The starting design is an 89-residue helical minibinder, and its target is a putative pterin-4-alpha-carbinolamine dehydratase.

Target sequence: MVKNQNFHKRKCSPCSGNTPKLNKEEVLKNINSLDNWAINDNNEMIFKKFKFKNFNLSINFVNKVGELAELEGHHPDISFGYGYCMIFIHTHAIKGLSLNDFILASKIDKIS

Starting binder sequence: RREPSALERTKDLYFSVDVEGLSERELIDDFRVYMEIGLRQGRAENQRRFLAAAREYAESSPAYRAIADRPEYRGLMEALDAKIEELSR

Co-folded model of the target and the binder:
């Protein structure tokens, strides 16, 4: 089993352009602790597809993610349709990934 | 051991799933997701590689072949082919 980072228990911190981005080794460690999240080829974004039976369940999930994002002060890009929702998380200020990205991803997994 | 690349990890997550039994709607939605993932790769070459892999995956799939002529899916495949050509310049 991949080492558990307990991200869902942590709290997002404000980021600035001076926040250090995670290196490749740290990104791999953190992504392996999440449930089926993927990363894009330049290590700037993590993402996951969520599947639902209908549009109402998809949009309800989107609203819950939005509420969580506001509470954490860290916001994903969201694309959704009838039976699915794609969540894309990155840290714009650093053109890369920070711990906040993994904290948010872990909390999003707890919604569903 | 050897960690998969970001692109390999994504392919393993999205192209190893059994799509037999999915509805036409689910198949089309999944294909739209493949296109969105591909366009969010940071490098154009990897956008092209992922889109090409999605095309090959669909061509090898009996479920996707069964909907090949459906207008919505044909439109997505045409858009995918156009983007691959653009990225090949």
């Amino acid at each position: 089993m991949v080492k558990n980072q307990n991200f869902h228990k942590r709290k997002c911190s404000p980021c600035s352009g001076n926040t250090p981005k995670l290196n490749k080794e740290e990104v791999l460690k953190n992504i392996n602790s999440l449930d089926n999240w993927a990363i894009n080829d330049n290590n700037e974004m993590i993402f996951k597809k969520f599947k639902f039976k209908n549009f109402n369940l998809s949009i309800n999930f989107v609203n819950k993610v939005g509420e969580l994002a506001e509470l954490e002060g860290h916001h994903p890009d969201i694309s959704f349709g009838y039976g699915y929702c794609m969540i894309f998380i990155h840290t714009h200020a650093i053109k890369g990934l920070s711990l906040n990205d993994f904290i948010l991803a872990s909390k999003i997994d707890k919604i569903s | 051991r050897r960690e998969p690349s970001a692109l390999e990890r994504t392919k393993d997550l999205y192209f190893s799933v059994d799509v037999e039994g999915l509805s036409e709607r689910e198949l089309i939605d999944d294909f739209r997701v493949y296109m969105e993932i591909g366009l969010r790769q940071g490098r154009a070459e990897n956008q092209r590689r992922f889109l090409a892999a999605a095309r090959e995956y669909a061509e090898s799939s009996p479920a996707y072949r069964a909907i090949a002529d459906r207008p919505e899916y044909r439109g997505l495949m045409e858009a995918l082919d156009a983007k691959i050509e653009e990225l090949s310049r």

The binder lays helix 2 across the target's strands, with V33 and I37 against a patch formed by target F47, K49, Y84 and M86. Helix 1 runs from near target N32 and I39 to target K49, while the loop after helix 2 and the start of helix 3 gather around target D41. All structures and binding effects here are computed, and would take experiments to confirm.

## Candidate 1: positions 13 and 25

The swaps are L to Q at position 13 and R to Q at position 25, and the prediction is weaker binding than the start. Binder L13 rests against target N36 and A38, whereas glutamine only grazes target W37 and A38. Position 25 gives up a faint contact with target Y82, and binder R9 loses its hydrogen bond to target N32. A polar amide probably covers the small alanine surface less well than leucine, though neither swap is tested alone.

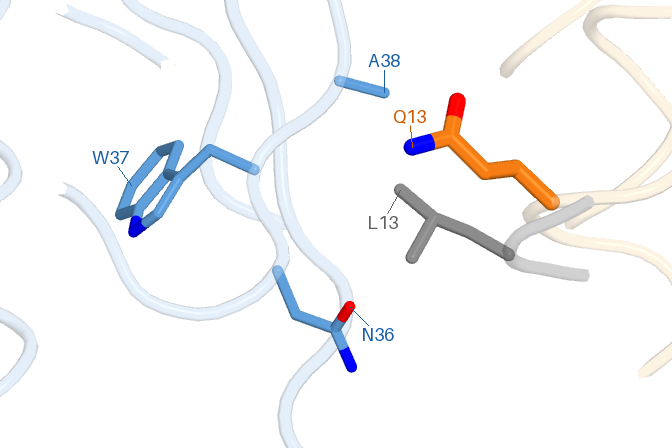
L to Q at position 13 beside target N36, W37 and A38, with the old side chain gray, the new one orange and the target blue. In every panel, a dashed line is a polar contact in that particular model; the text counts only contacts that most of the models share.

## Candidate 2: positions 33, 40 and 46

With V to M at position 33, R to L at position 40 and N to K at position 46, predicted binding is far weaker than for the running best, still the starting design. The variant cannot be placed reliably, so only the old contacts offer clues. Binder R40 lies along target M45 and F88 and forms a salt bridge with target D77, which leucine cannot do. The other swaps disturb binder V33's hydrophobic seat and binder N46's hydrogen bond to target D41.

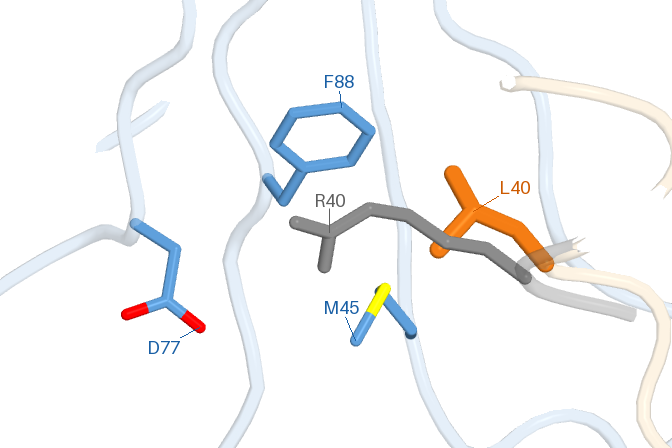
R to L at position 40, with target M45, D77 and F88.

## Candidate 3: positions 3 and 42

When E to R at position 3 and G to S at position 42 are introduced, predicted binding improves. Position 3 touches target L28 either way. Serine keeps glycine's backbone hydrogen bond to target D41 and adds hydrogen bonds to target D41 and N42, while binder D29 gains one to the backbone of target G83. A small hydroxyl suits this polar loop and may explain the gain, though the arginine could contribute. Both swaps enter the running best.

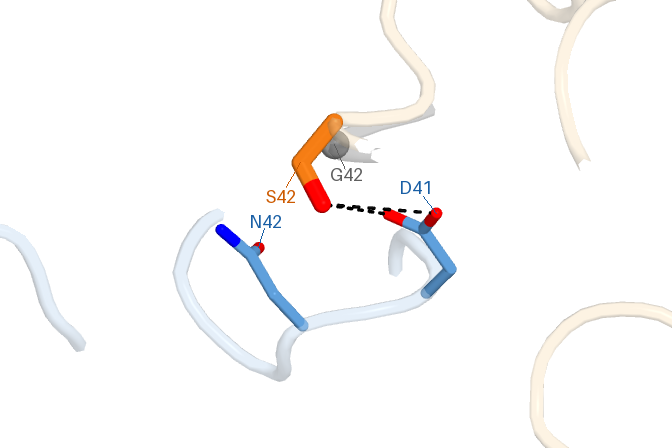
G to S at position 42, with target D41 and N42.

## Candidate 4: positions 6 and 25

Modelled with the target, the variant carrying A to P at position 6 and R to Q at position 25 seems about level with the running best. Proline keeps the contact with target I39 and reaches target D41, and binder R9 picks up target I31 and the W37 backbone. Glutamine, however, lets go of target Y82. The gains and the loss may cancel, and neither swap is kept.

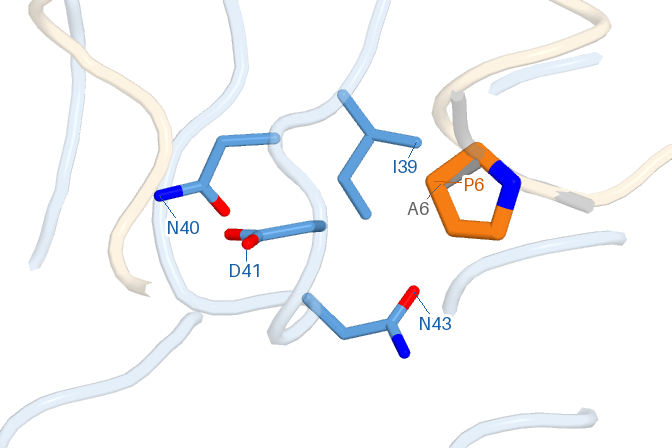
A to P at position 6, with target I39, N40, D41 and N43.

## Candidate 5: positions 39 and 43

For L to Q at position 39 and R to E at position 43, the prediction is essentially unchanged binding. Position 39 has no lasting contact with the target in either form. Position 43 holds target D41 through its own backbone, which probably explains why even a charge reversal is tolerated. The running best stays.

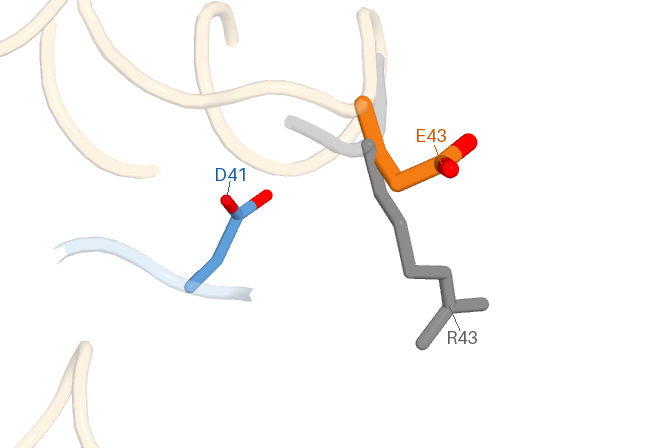
R to E at position 43, with target D41.

## Candidate 6: positions 33 and 42

Computed binding for V to L at position 33 with S to Y at position 42 is far weaker than for the running best. Leucine meets the same target residues as valine, K49, Y84 and M86. Tyrosine keeps the backbone bond to target D41 but loses serine's side-chain bonds to that loop. Contacts with target Y82 and G83 also go, although binder T10 gains a hydrogen bond to target I39. Extra bulk at either site may spoil the fit.

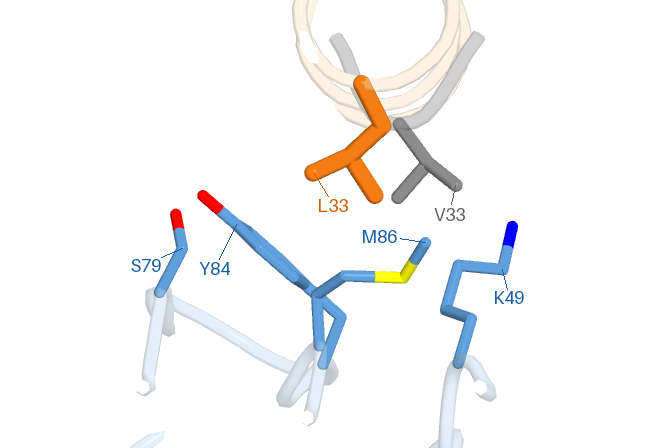
V to L at position 33, with target K49, S79, Y84 and M86.

## Candidate 7: positions 3, 37 and 40

When R to F at position 3, I to M at position 37 and R to S at position 40 go in, predicted binding is greatly weakened. Positions 3 and 37 keep their partners. Serine retains only target F88, giving up target M45, the backbone bond to N40 and the salt bridge with D77. Losing arginine's reach and charge is the likeliest cause, although binder T10, R25 and D29 also shed contacts.

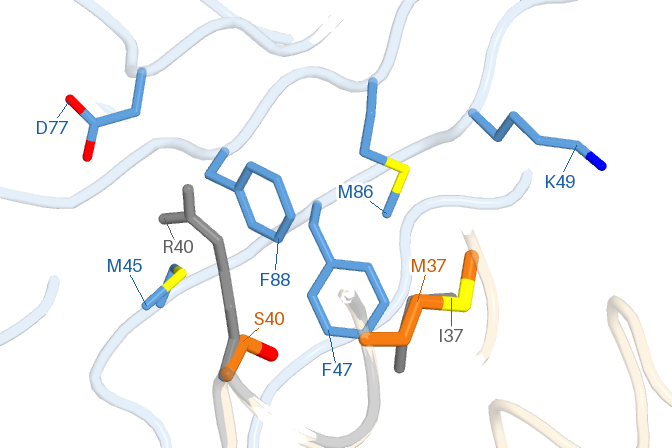
R to S at position 40 and I to M at position 37, with target M45, F47, D77, M86 and F88.

## Candidate 8: positions 3, 25 and 31

The variant with R to A at position 3, R to A at position 25 and F to H at position 31 is modelled as a weaker binder. The alanines appear too short: one just brushes target L28, and the other no longer reaches target Y82. Binder D29 also loses its bond to target G83. Position 31 is off the interface, so any effect there presumably comes through the binder's fold.

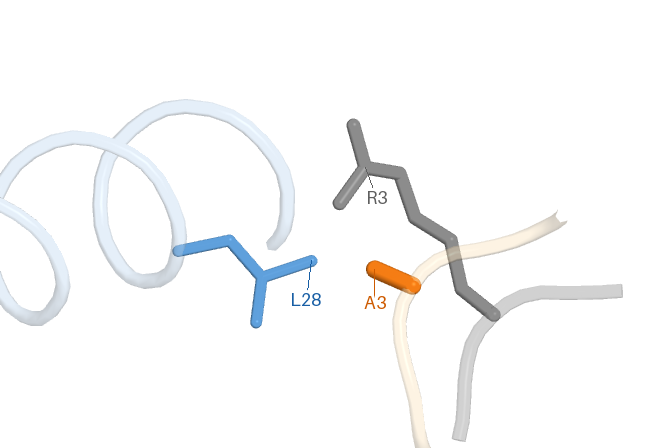
R to A at position 3, with target L28.

## Candidate 9: positions 9 and 26

The swaps are R to E at position 9 and E to R at position 26, and the prediction is much weaker binding. Glutamate at 9 drops the hydrogen bond to target N32. Arginine at 26 trades a salt bridge with target K51 for hydrogen bonds to the backbone of target F52 and G83, while binder D29 loses its own bond to G83. The new bonds apparently do not make up for the losses.

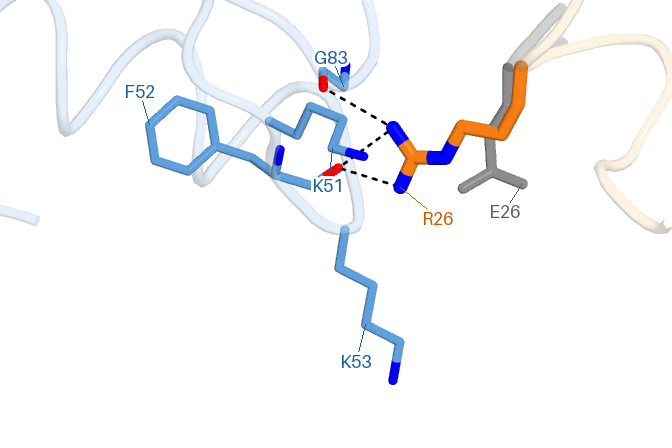
E to R at position 26, with target K51, F52, K53 and G83.

## Candidate 10: positions 6 and 29

Predicted binding strength for A to P at position 6 with D to N at position 29 is higher than for the running best. Proline again adds target D41, and binder R9 again gains target I31 and the W37 backbone. Asparagine stays against target Y84 but moves its hydrogen bond from the backbone of target G83 to that of Y82, perhaps because an amide can donate to a carbonyl. Binder E26 also settles against target K51.

The same proline gives no net gain in candidate 4, so the companion swap matters: asparagine may help, keeping binder R25 may let a benefit of proline show, or both. Both swaps are carried forward.

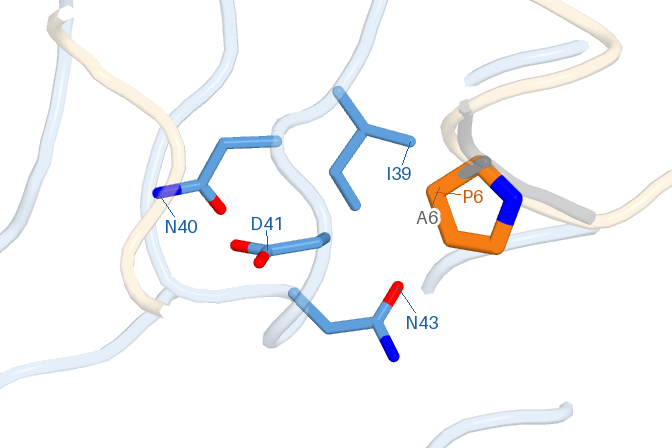
A to P at position 6, beside target I39, N40, D41 and N43.

## Candidate 11: positions 9 and 36

When R to F at position 9 and E to F at position 36 enter the new running best, computed binding weakens. Binder F9 touches target A38 but abandons target I31, N32 and W37. Binder F36 spreads over target S79, Y84 and M86 at the price of the hydrogen bond to S79. Binder P6, L13 and Y14 lose contacts too. Aromatic surface seems a poor exchange for these directional bonds.

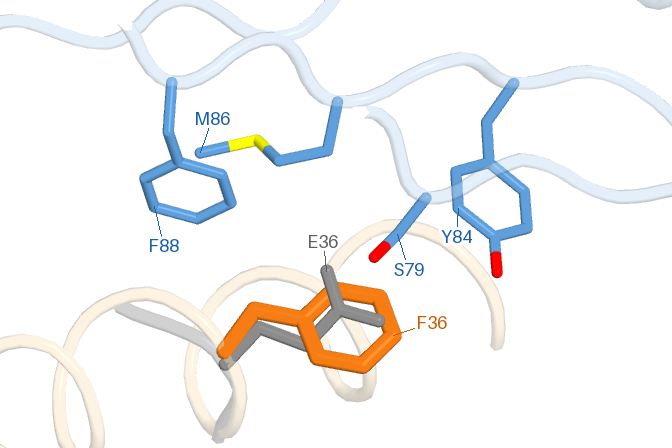
E to F at position 36, with target S79, Y84, M86 and F88.

## Candidate 12: positions 6, 9 and 32

Modelled in the complex, the variant with P to V at position 6, R to M at position 9 and R to K at position 32 looks a far weaker binder. Valine keeps target D41 but leaves I39. Methionine cannot reproduce arginine's hydrogen bonds and merely skims target I39. Lysine loses the contact binder R32 makes with target Y84, and binder E26 parts from target K51. With both helices affected, no single swap can be blamed.

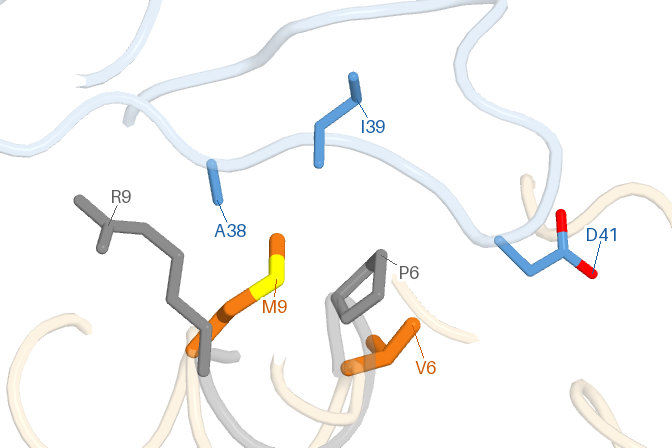
P to V at position 6 and R to M at position 9 near target A38, I39 and D41, with the old binder laid onto the new pose.

## Candidate 13: positions 22 and 41

For L to I at position 22 and Q to R at position 41, the prediction is a large loss of binding. The model finds no dependable placement, so contacts cannot explain the result. In the running best, binder L22 hardly meets target K51, whereas binder Q41 fits against target N40 and D41 and hydrogen bonds to the D41 backbone. That makes position 41 the stronger suspect, though isoleucine could distort its own loop.

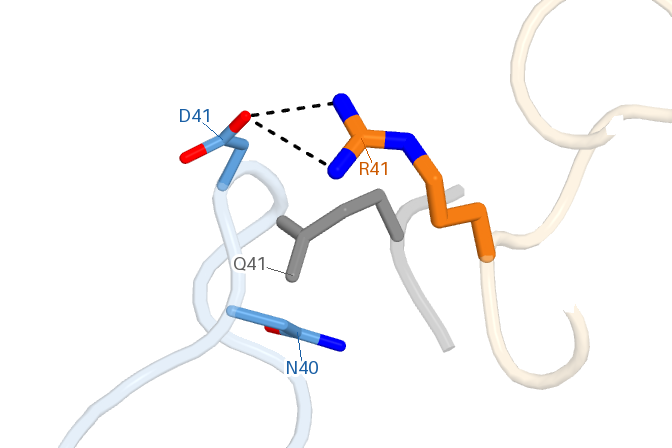
Q to R at position 41, with target N40 and D41.

## Candidate 14: positions 6 and 14

With P to A at position 6 and Y to F at position 14, expected binding strength is lower than for the running best. Alanine holds target I39 but loses D41. Phenylalanine lies against target F47 and K49, yet lacks the hydroxyl that bonds tyrosine to the K49 backbone. Either small deletion could account for the drop.

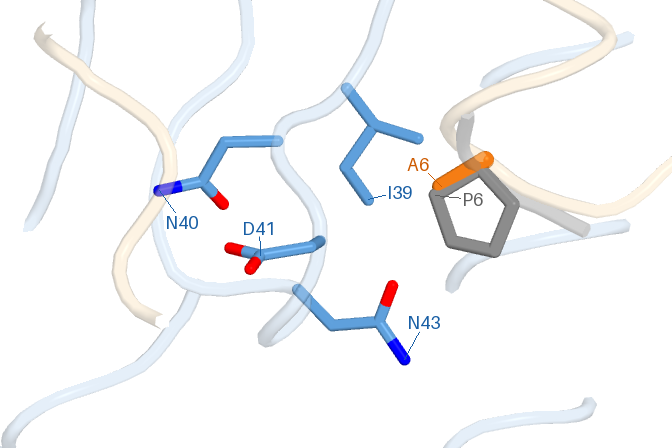
P to A at position 6, with target I39, N40, D41 and N43.

## Candidate 15: positions 6, 29 and 35

When P to A at position 6, N to A at position 29 and M to F at position 35 are introduced, predicted binding weakens. Position 6 again loses target D41. Alanine at 29 forfeits the hydrogen bond to target Y82 and scarcely reaches Y84, and binder E26 loses its salt bridge with target K51. Position 35 stays clear of the target, so the shortened side chains are the more plausible cause.

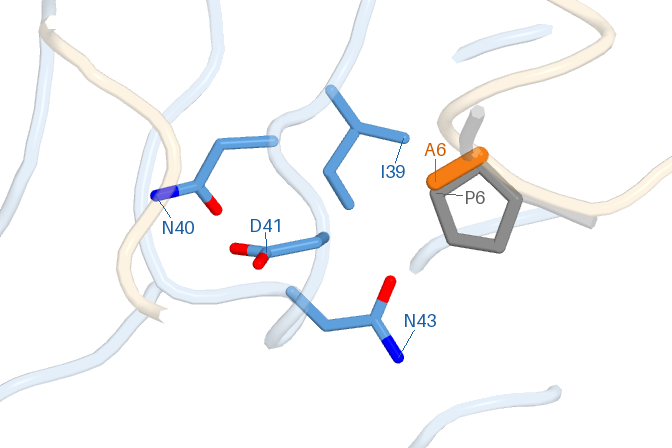
P to A at position 6, beside target I39, N40, D41 and N43.

## Candidate 16: positions 40 and 41

The variant with R to L at position 40 and Q to K at position 41 is modelled as a much weaker binder. Its placement is too uncertain to read new contacts. The swaps remove the charge that pairs with target D77 and the amide that bonds to the target D41 backbone. Every candidate replacing binder R40 or Q41 has fared far worse, though always with another swap alongside.

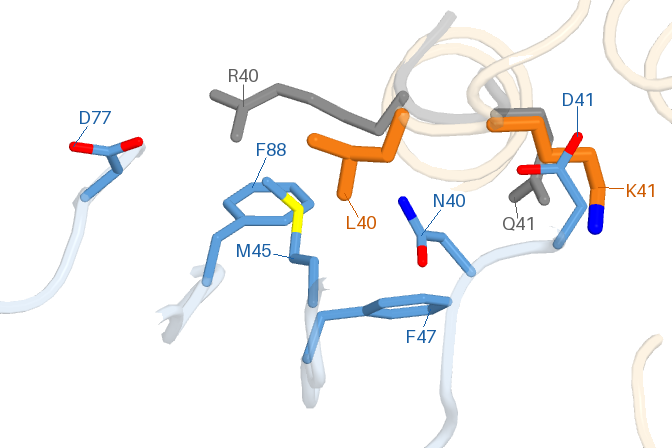
R to L at position 40 and Q to K at position 41, laid onto the earlier design's pose, with target N40, D41, M45, D77 and F88.

## Candidate 17: positions 4, 15 and 58

The swaps are P to L at position 4, F to L at position 15 and A to I at position 58, and the prediction is improved binding. None of these positions makes a persistent target contact before or after, so direct contacts do not explain the gain. Better internal packing is one possibility. All three swaps join the running best.

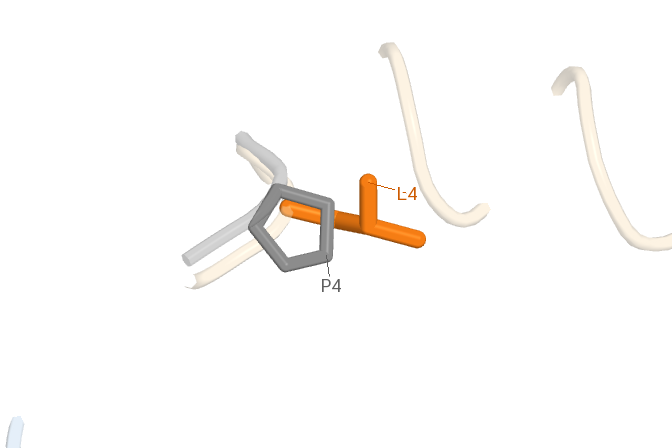
P to L at position 4, with no target residue near enough to draw.

## Candidate 18: positions 3, 25 and 26

Computed binding for R to L at position 3, R to W at position 25 and E to R at position 26 is far below that of the running best. Tryptophan covers target Y82 and G83, but leucine leaves target L28, and helix 1 loses contacts with target I31, N32 and I39. Arginine at 26 replaces a salt bridge with positive charge close to target K49 and K51. As in candidate 9, losing the acid beside these lysines probably contributes.

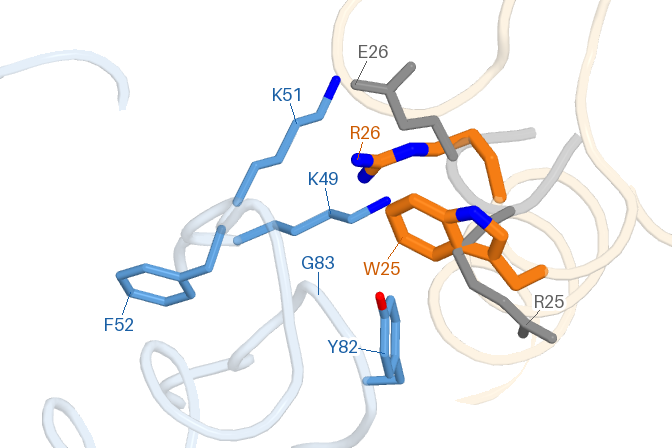
E to R at position 26 and R to W at position 25, with target K49, K51, F52, Y82 and G83.

## Candidate 19: positions 10, 14 and 42

When T to E at position 10, Y to E at position 14 and S to A at position 42 go in, predicted binding falls sharply. Neither glutamate engages the target, so binder T10's hold on target I39 and F47 and binder Y14's on target K49 are gone. Alanine lacks serine's side-chain bonds to target D41 and N42. The binder shifts, with its P6 and R9 losing contacts, plausibly because carboxylates are costly to bury near target F47.

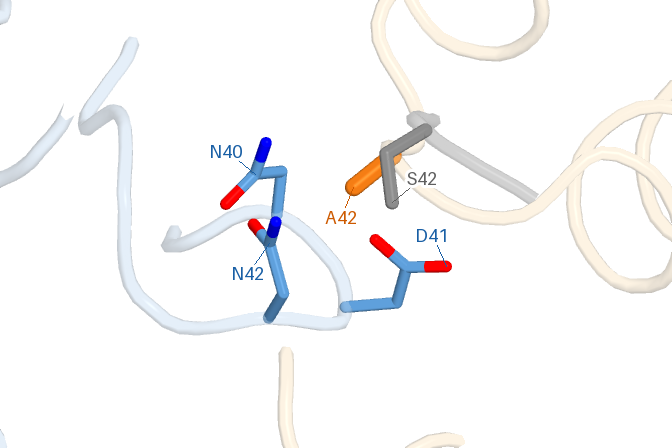
S to A at position 42, with target N40, D41 and N42.

## The overall best and what the target wants

Candidate 17 is the overall best, predicted to bind far better than the start, with a confidently modelled interface. Its new residues are R3, L4, P6, L15, N29, S42 and I58.

Final binder sequence: RRRLSPLERTKDLYLSVDVEGLSERELINDFRVYMEIGLRQSRAENQRRFLAAAREYIESSPAYRAIADRPEYRGLMEALDAKIEELSR

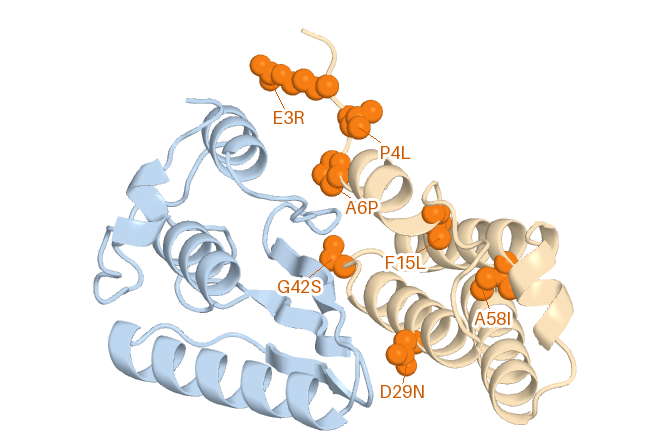
The final complex, with the target pale blue, the binder pale orange and side chains that differ from the start as orange spheres.

The predictions favor a compact hydrophobic centre ringed by specific polar contacts, though swaps always come in groups, so each assignment is an inference. On helix 2, binder V33 and I37 cover the strands around target M86, and binder R40 supplies both a long nonpolar stem and a charge for target D77. Acids at binder positions 26 and 30 answer target K51 and K49, binder R25 and N29 hold the edge at target Y82, and binder E36 bonds to target S79.

On helix 1, the models favor proline at 6, arginine at 9 for target N32 and W37, leucine at 13 over target A38, and hydroxyl-bearing T10 and Y14 for the target's backbone. Around target D41, they favor neutral hydrogen-bonding side chains: binder Q41, S42 and N46. Binder positions 39 and 43 appear tolerant.

The changes to avoid, on these predictions, are positive charge facing the target's lysines, acids on the contact face of helix 1, extra bulk at binder position 33, and replacing binder R9, R40, Q41 or S42 with side chains that cannot make the same polar bonds.